The starting design was a 76-residue, three-helix minibinder against a helix-turn-helix (HTH) domain-containing protein from the Bacteroidota/Chlorobiota group.

Target sequence: MALYNYINRIERMDTLIRRKSTGTPKELAEKLNISERWLYIFLDELRSELNCPIRYDRRQRSYVYEIPGRVTIGFKSEMVN

Starting design: DEDEAEDIIEEIRAIIREAEENASRSDYRRYYNEARKLVEKVEKMAGKMSERVLTRIAILLLKLYRRIEEIEEEDD

The two are predicted to dock like this:
């Protein structure tokens, strides 16, 4: 199913962000087998629809969550309900 | 076309709002059936949708299924 391919990409991106192992935007796009253009689209949609607090950290060379959390079905904060 | 994709997006958003505001345990089965019908409709149209639209729909469906599972797990 085409829709599951997009869901799997979102879940994989969440895992990489939680582990702080995405790499640069180009490297993350390669890991997800998408273009950088599509990567920015995915990030924008996660921010707007799920309120995921994602930023790129240049020192860690990774996208990170600004507060502890994860995307499961939606975004769940690990600090509070 | 794009108009049909927007209608699906708005339908998903409406179901999410309803599930967040007034869902009871007896209602989660209805939301689950509505979500399944939307997934089937999206899969029929996927070849005509842009990747941006499919991404948005996937994110919204994840949000909806999360809410349905919360309702199912909530016993109050």
């Amino acid at each position: 199913m085409a829709l599951y391919n997009y869901i799997n990409r979102i879940e994989r991106m969440d895992t990489l962000i939680r582990r702080k192992s995405t790499g640069t935007p180009k490297e993350l796009a390669e890991k997800l087998n998408i273009s950088e253009r599509w990567l920015y689209i995915f990030l924008d949609e996660l921010r707007s629809e799920l309120n995921c607090p994602i930023r790129y950290d240049r020192r860690q060379r990774s996208y990170v969550y600004e507060i502890p959390g994860r995307v499961t079905i939606g975004f769940k904060s690990e600090m509070v309900n | 076309d794009e108009d049909e994709a927007e209608d699906i997006i708005e339908e998903i958003r409406a179901i999410i709002r309803e599930a967040e505001e007034n869902a009871s345990r007896s209602d989660y089965r209805r939301y689950y059936n509505e979500a399944r019908k939307l997934v089937e409709k999206v899969e029929k149209m996927a070849g005509k949708m842009s990747e941006r639209v499919l991404t948005r729909i996937a994110i919204l469906l994840l949000k909806l299924y999360r809410r349905i599972e919360e309702i199912e797990e909530e016993d109050d």

The binder's third helix supplied most of the interface, with I59 lying among target I10, E45, L46, E49 and L50. Its second helix covered the target's N-terminus around L3, and R13 on its first helix formed a salt bridge with target E49.

All structures and effects were computed by comparing predicted complexes, and none was measured. Each variant was built from the incumbent, the best design so far, and compared with it. Residues below belong to the binder unless assigned to the target.

## Variant 1: positions 56, 59 and 60

Placed in the starting design, R to S at position 56, I to L at 59 and L to F at 60 seemed unfavorable to predicted binding. R56 had paired with target E45, while I59 and L60 both touched target E49. The variant could not be docked reliably, leaving the cause unresolved.

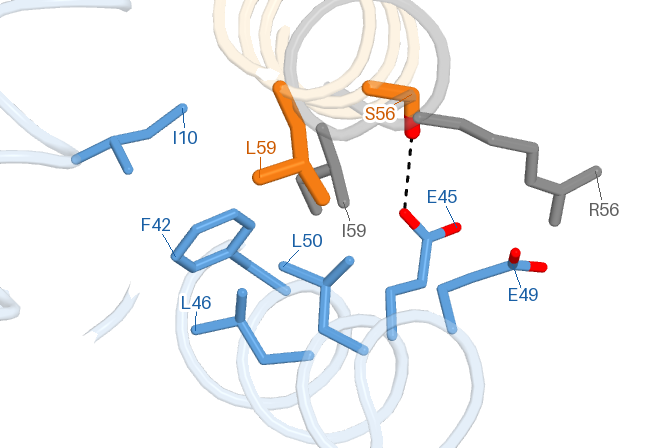
I to L at 59 and R to S at 56 near target I10, F42, E45 and E49, with old side chains gray, new ones orange and target residues blue. These views use one predicted model apiece and draw its polar contacts as dashes; the text goes by what most predictions agree on, which may be fewer bonds.

## Variant 2: positions 54 and 62

Between the incumbent and a variant with L to M at position 54 and L to V at 62, the better predicted binder was the variant. The flexible methionine kept target Y6 and also reached target L3. The shorter valine exchanged target I10 for L50 and I73. Either hydrophobic adjustment could have helped, and both were carried forward.

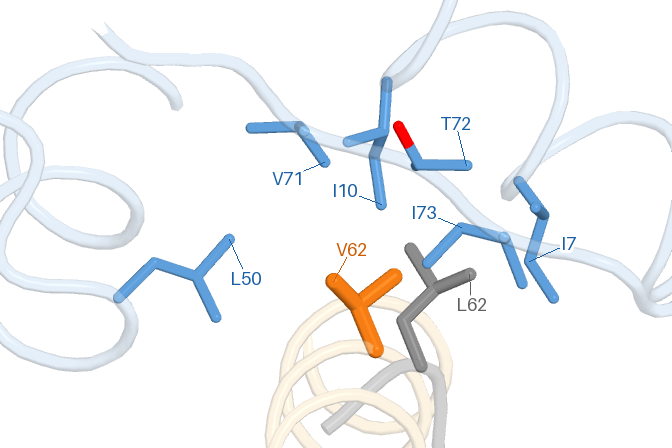
L to V at 62 near target I10, L50 and I73.

## Variant 3: positions 55, 63 and 66

Engineered into the incumbent, T to D at position 55, K to R at 63 and R to Q at 66 tightened modelled binding. Like threonine, D55 rested against target W38 and F42, but its carboxylate added a hydrogen bond to target W38 and a salt bridge to target R9. R63 retained the salt bridge to target E49, and Q66 bonded to the backbone of target T72. Nearby, E51 gained a hydrogen bond to target Y6. The richer polar network plausibly explained the gain, and all three mutations were kept.

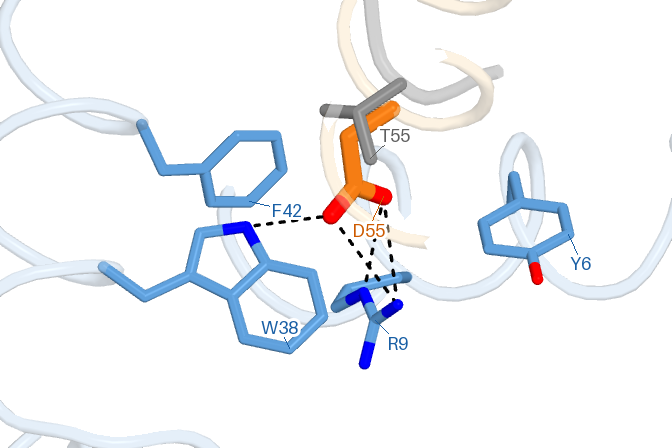
T to D at 55 near target Y6, R9, W38 and F42.

## Variant 4: positions 39, 43 and 51

In the computational screen, V to W at position 39, E to L at 43 and E to V at 51 were predicted to weaken binding greatly. No trustworthy complex emerged. Tryptophan may have crowded target L3, and neither aliphatic replacement could reproduce the glutamates' bonds: E43 to the backbone of target A2 and L3, and E51 to target Y6 and R9.

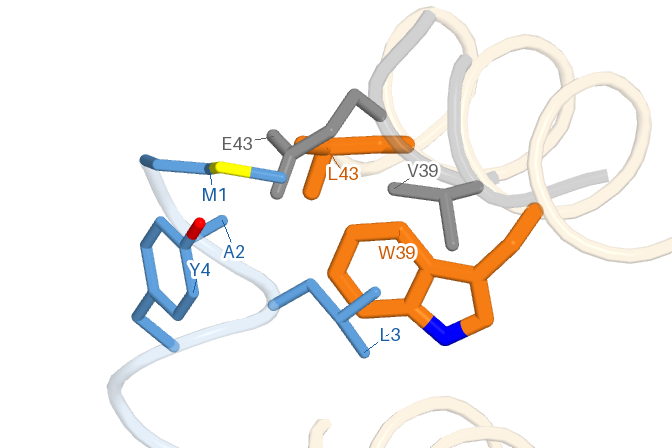
E to L at 43 and V to W at 39 near target M1 through Y4, with the variant laid onto the earlier pose.

## Variant 5: positions 35, 39 and 62

With A to L at position 35, V to A at 39 and V to A at 62, recognition of the target was expected to improve. L35 reached target F75, which alanine had not, and L61 now met the same ring. A39 only grazed target L3, while A62 retained target L50 and I73. Better enclosure of target F75 may have driven the gain, and this variant became the incumbent.

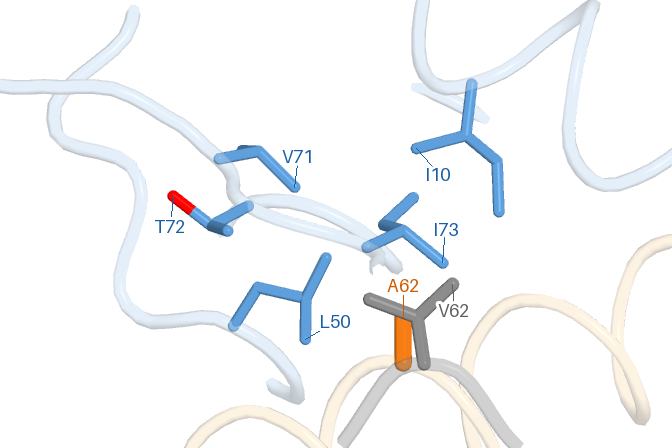
V to A at 62 near target I10, L50 and I73.

## Variant 6: positions 32, 52 and 72

Together, Y to L at position 32, R to P at 52 and E to R at 72 appeared inconsequential for predicted binding. Positions 32 and 72 made no persistent target contact before or after. Proline gave up the salt bridge from R52 to target E45 but still touched target W38, suggesting that the bridge was dispensable. The incumbent stood.

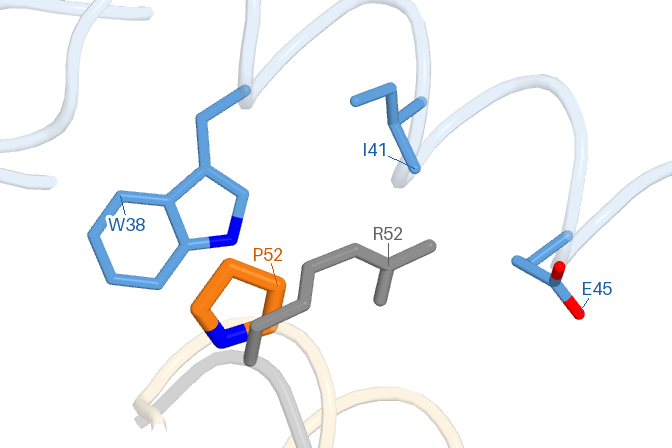
R to P at 52 near target W38, I41 and E45.

## Variant 7: positions 13, 52 and 74

Of the incumbent and a variant with R to K at position 13, R to P at 52 and E to A at 74, the incumbent was by far the better predicted binder. Despite keeping the positive charge, lysine lost the salt bridge to target E49. Because P52 had been tolerated and position 74 lay off the interface, arginine's longer reach at 13 was the likeliest missing feature.

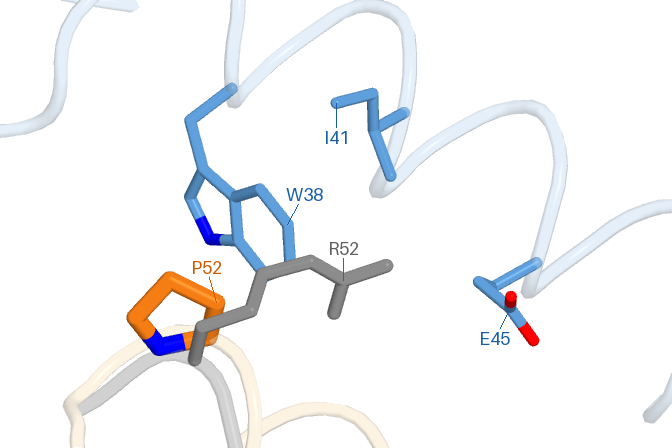
R to P at 52 beside target W38, I41 and E45.

## Variant 8: positions 52, 65 and 72

Introducing R to P at position 52, Y to T at 65 and E to R at 72 sharply loosened modelled binding. Y65 had spread over target T72, I73 and G74, whereas threonine touched only the last. The other two mutations had been tolerated in variant 6, which pointed to loss of the broad aromatic ring.

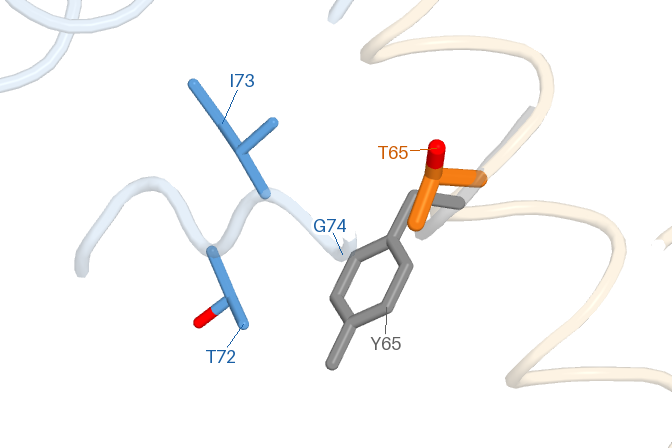
Y to T at 65 near target T72, I73 and G74.

## Variant 9: positions 13, 55 and 56

The combination of R to Q at position 13, D to E at 55 and R to T at 56 was predicted to weaken binding substantially. Q13 lost target E49. The longer E55 still paired with target R9 but lost the hydrogen bond to target W38, and E51 lost its bonds to target Y6 and R9. A new hydrogen bond from T56 to target E45 apparently could not compensate.

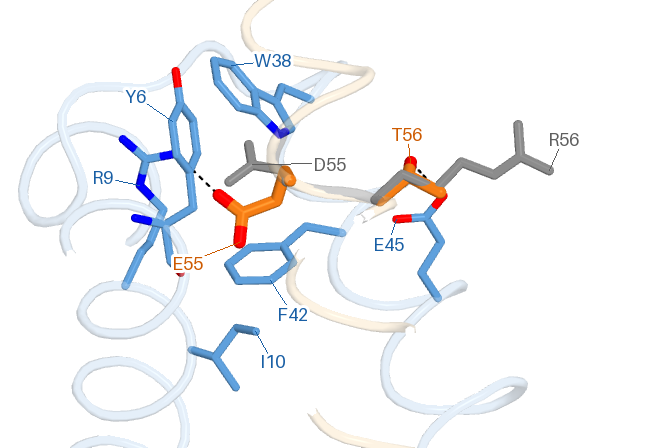
D to E at 55 and R to T at 56 near target Y6, R9, W38 and E45.

## Variant 10: positions 9, 52 and 65

Given I to A at position 9, R to P at 52 and Y to S at 65, recognition was expected to deteriorate severely. Serine replaced the tyrosine's packing with a hydrogen bond to the backbone of target G74, and L61 lost target F75. A small side chain at 65 again looked costly, although A9, away from the target, might have affected the binder's fold.

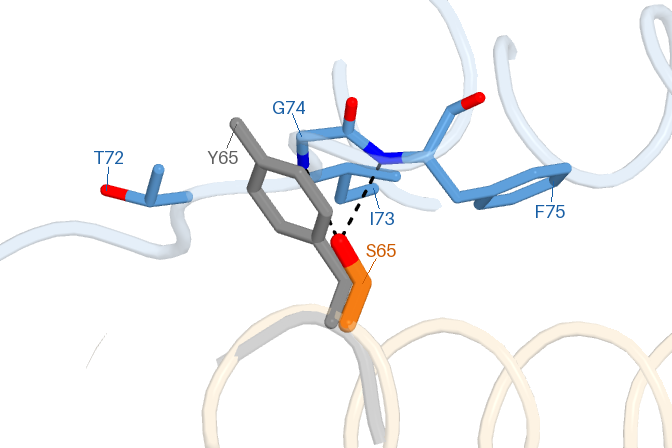
Y to S at 65 near target T72 through F75.

## Variant 11: positions 58, 61 and 63

In the incumbent, A to I at position 58, L to Y at 61 and R to I at 63 seemed highly unfavorable to predicted binding. The variant found no dependable placement. A58 had sat against target Y6, and L61 against target L3 and F75, so added bulk may have obstructed the fit. Isoleucine also could not replace the salt bridge from R63 to target E49.

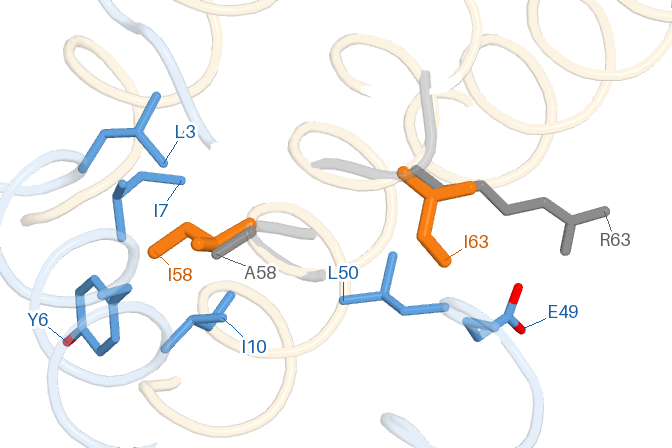
A to I at 58 and R to I at 63 near target Y6, I10, E49 and L50, with the variant laid onto the earlier pose.

## Variant 12: positions 28 and 68

When Y to F at position 28 and I to L at 68 were tested, the incumbent remained much the better predicted binder. Neither position steadily touched the target, yet L61 lost target F75 and Y65 lost target T72. Direct contacts did not explain this result, and the effect may have passed through the binder's own packing.

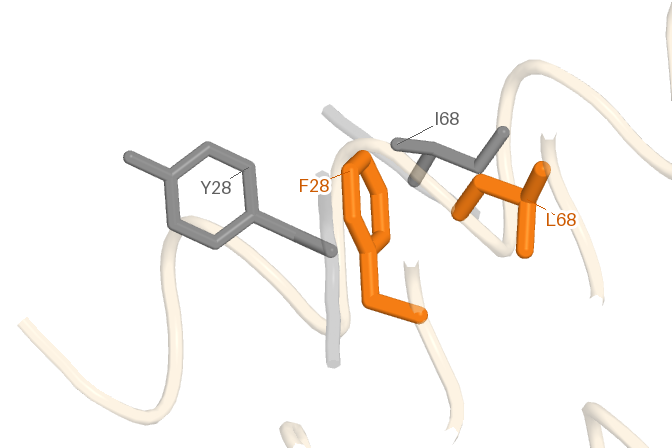
Y to F at 28 and I to L at 68, with no target residue close enough to draw.

## Variant 13: positions 35, 51 and 52

Built into the incumbent, L to Y at position 35, E to A at 51 and R to L at 52 greatly loosened modelled binding. Y35 bonded to the backbone of target G74, but both it and L61 lost target F75. A51 kept its packing without the bonds to target Y6 and R9, and L52 could not pair with target E45. Both hydrophobic and polar losses may have contributed.

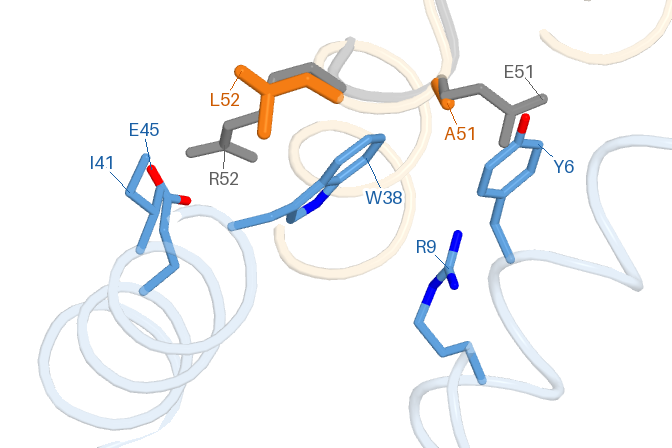
E to A at 51 and R to L at 52 near target Y6, R9, W38 and E45.

## Variant 14: positions 61 and 62

The screen predicted that L to V at position 61 and A to W at 62 would weaken binding considerably. No convincing complex formed. Valine may have fallen short of target L3 and F75, while tryptophan was probably too large for alanine's place beside target L50 and I73.

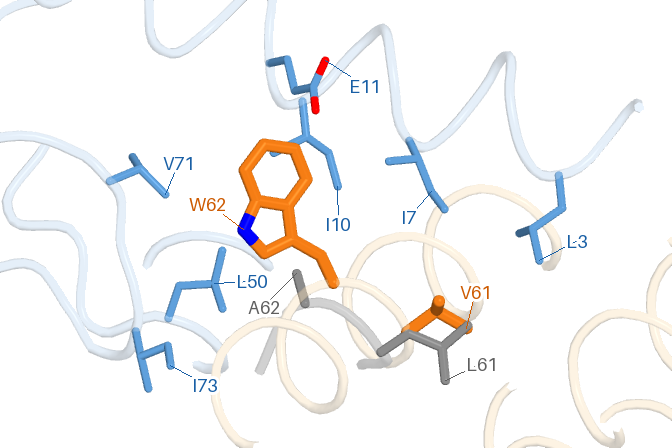
A to W at 62 and L to V at 61 near target L3, I10, L50 and I73.

## Variant 15: positions 54 and 55

After M to L at position 54 and D to L at 55, recognition was expected to deteriorate markedly. L54 lost target L3. L55 packed against target Y6, I41, F42 and E45 but could not bond to target R9 or W38, and E51 again lost its polar partners. Hydrophobic contact seemed a poor substitute for this network.

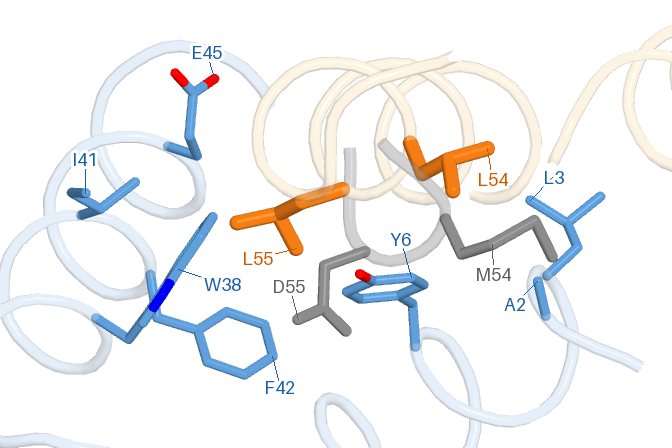
D to L at 55 and M to L at 54 near target L3, Y6, W38 and F42.

## Variant 16: positions 51 and 59

The pairing of E to T at position 51 and I to L at 59 appeared very unfavorable to predicted binding, and the pose became uncertain. Threonine removed the charge facing target R9. I59 had fitted among target I10, F42, L46, E49 and L50. Both variants with leucine there lacked a reliable pose, hinting that side-chain shape mattered, though neither isolated it.

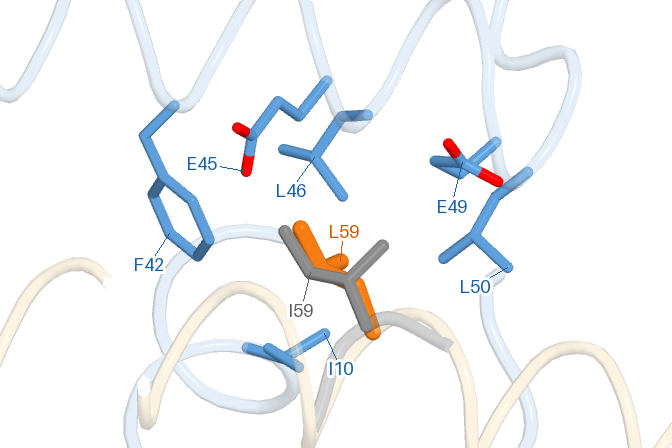
I to L at 59 near target I10, F42, L46, E49 and L50.

## Variant 17: positions 42, 52 and 62

Compared with a variant bearing V to T at position 42, R to I at 52 and A to W at 62, the incumbent was predicted to bind far better. T42 kept target L3, but I52 lost target W38 and E45. W62 lay against target I10, E11 and D14 in a shifted pose, with L35 and L61 parted from target F75. The large ring had probably displaced the binder.

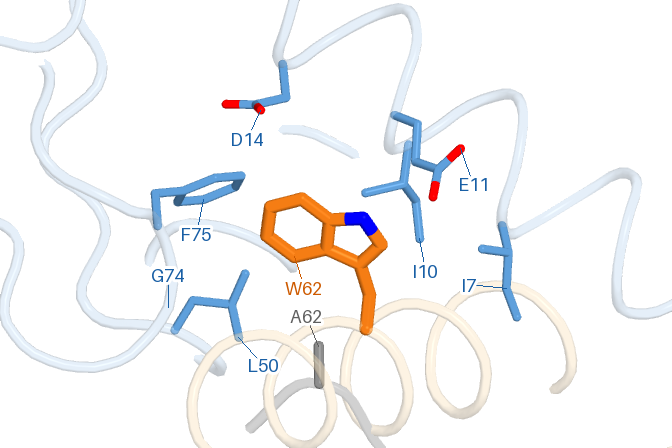
A to W at 62 near target I10, E11, D14 and L50.

## Variant 18: positions 43 and 56

Installing E to S at position 43 and R to Q at 56 drastically loosened modelled binding and left no credible pose. R56 had merely brushed target E45, whereas E43 had hydrogen-bonded to the backbone of target A2 and L3. Serine was likely too short to cap that end of the target's helix.

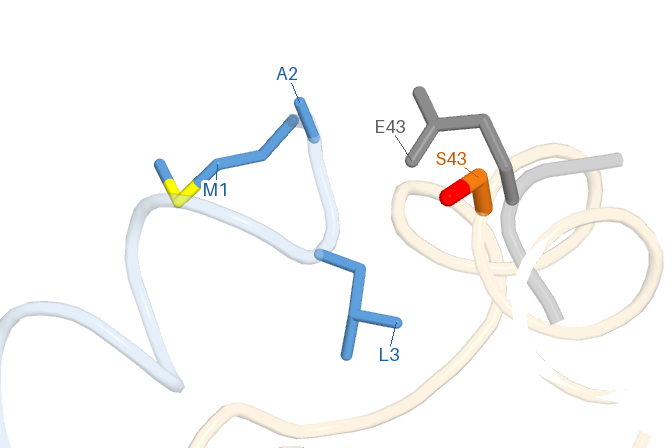
E to S at 43 near target M1, A2 and L3.

## Variant 19: positions 32, 62 and 72

In the screen, Y to L at position 32, A to V at 62 and E to R at 72 were predicted to strengthen binding. V62 kept target L50 and exchanged target I73 for F75. The other two positions remained off the interface, and their mutations had appeared in the neutral variant 6, so valine's modest extra bulk was the probable source. All three were kept.

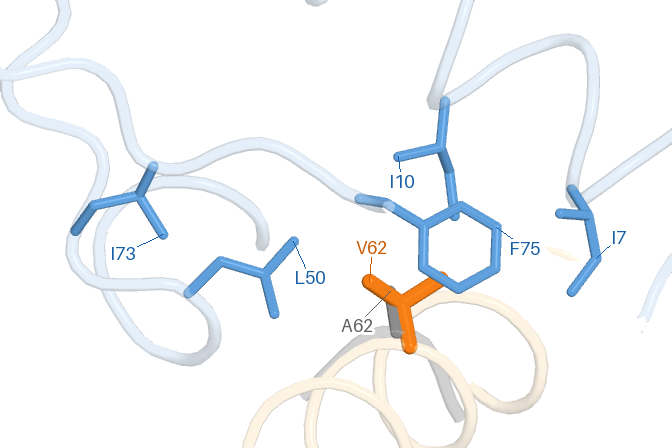
A to V at 62 near target L50, I73 and F75.

## The final design and the target's preferences

Variant 19 was the best design overall. It combined the mutations retained from variants 2, 3, 5 and 19, had a confidently modelled interface, and was predicted to bind far better than the start.

Final design: DEDEAEDIIEEIRAIIREAEENASRSDYRRYLNELRKLAEKVEKMAGKMSERVMDRIAILLVRLYQRIEEIREEDD

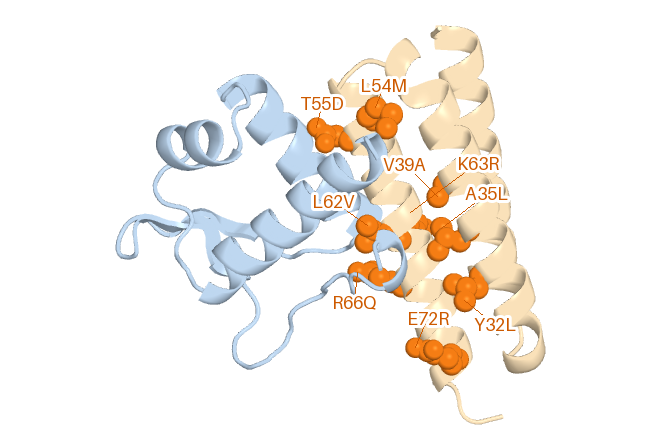
The whole final complex, with the target pale blue, the binder pale orange and side chains differing from the start as orange spheres.

The predictions favored a closely fitted hydrophobic center, with isoleucine at 59, alanine at 58 against target Y6, and M54 and L61 against target L3. They also favored nonpolar cover for the target's C-terminal segment. In the final model, a compact valine at 62 and a broad tyrosine at 65 met target F75, while L35 and A39 met target M79.

Around this center, they favored complementary polar groups of suitable length: glutamate at 43 for the target's N-terminal backbone, E51 and D55 for target Y6, R9 and W38, and arginines at 13 and 63 for target E49. Position 52 seemed more forgiving, and its arginine ended near the like charge of target R37.

Although mutations were always tested in groups, the predictions argued against tryptophan at 62, leucine at 59, small residues at 65, and replacing the charged anchors, even with similar side chains.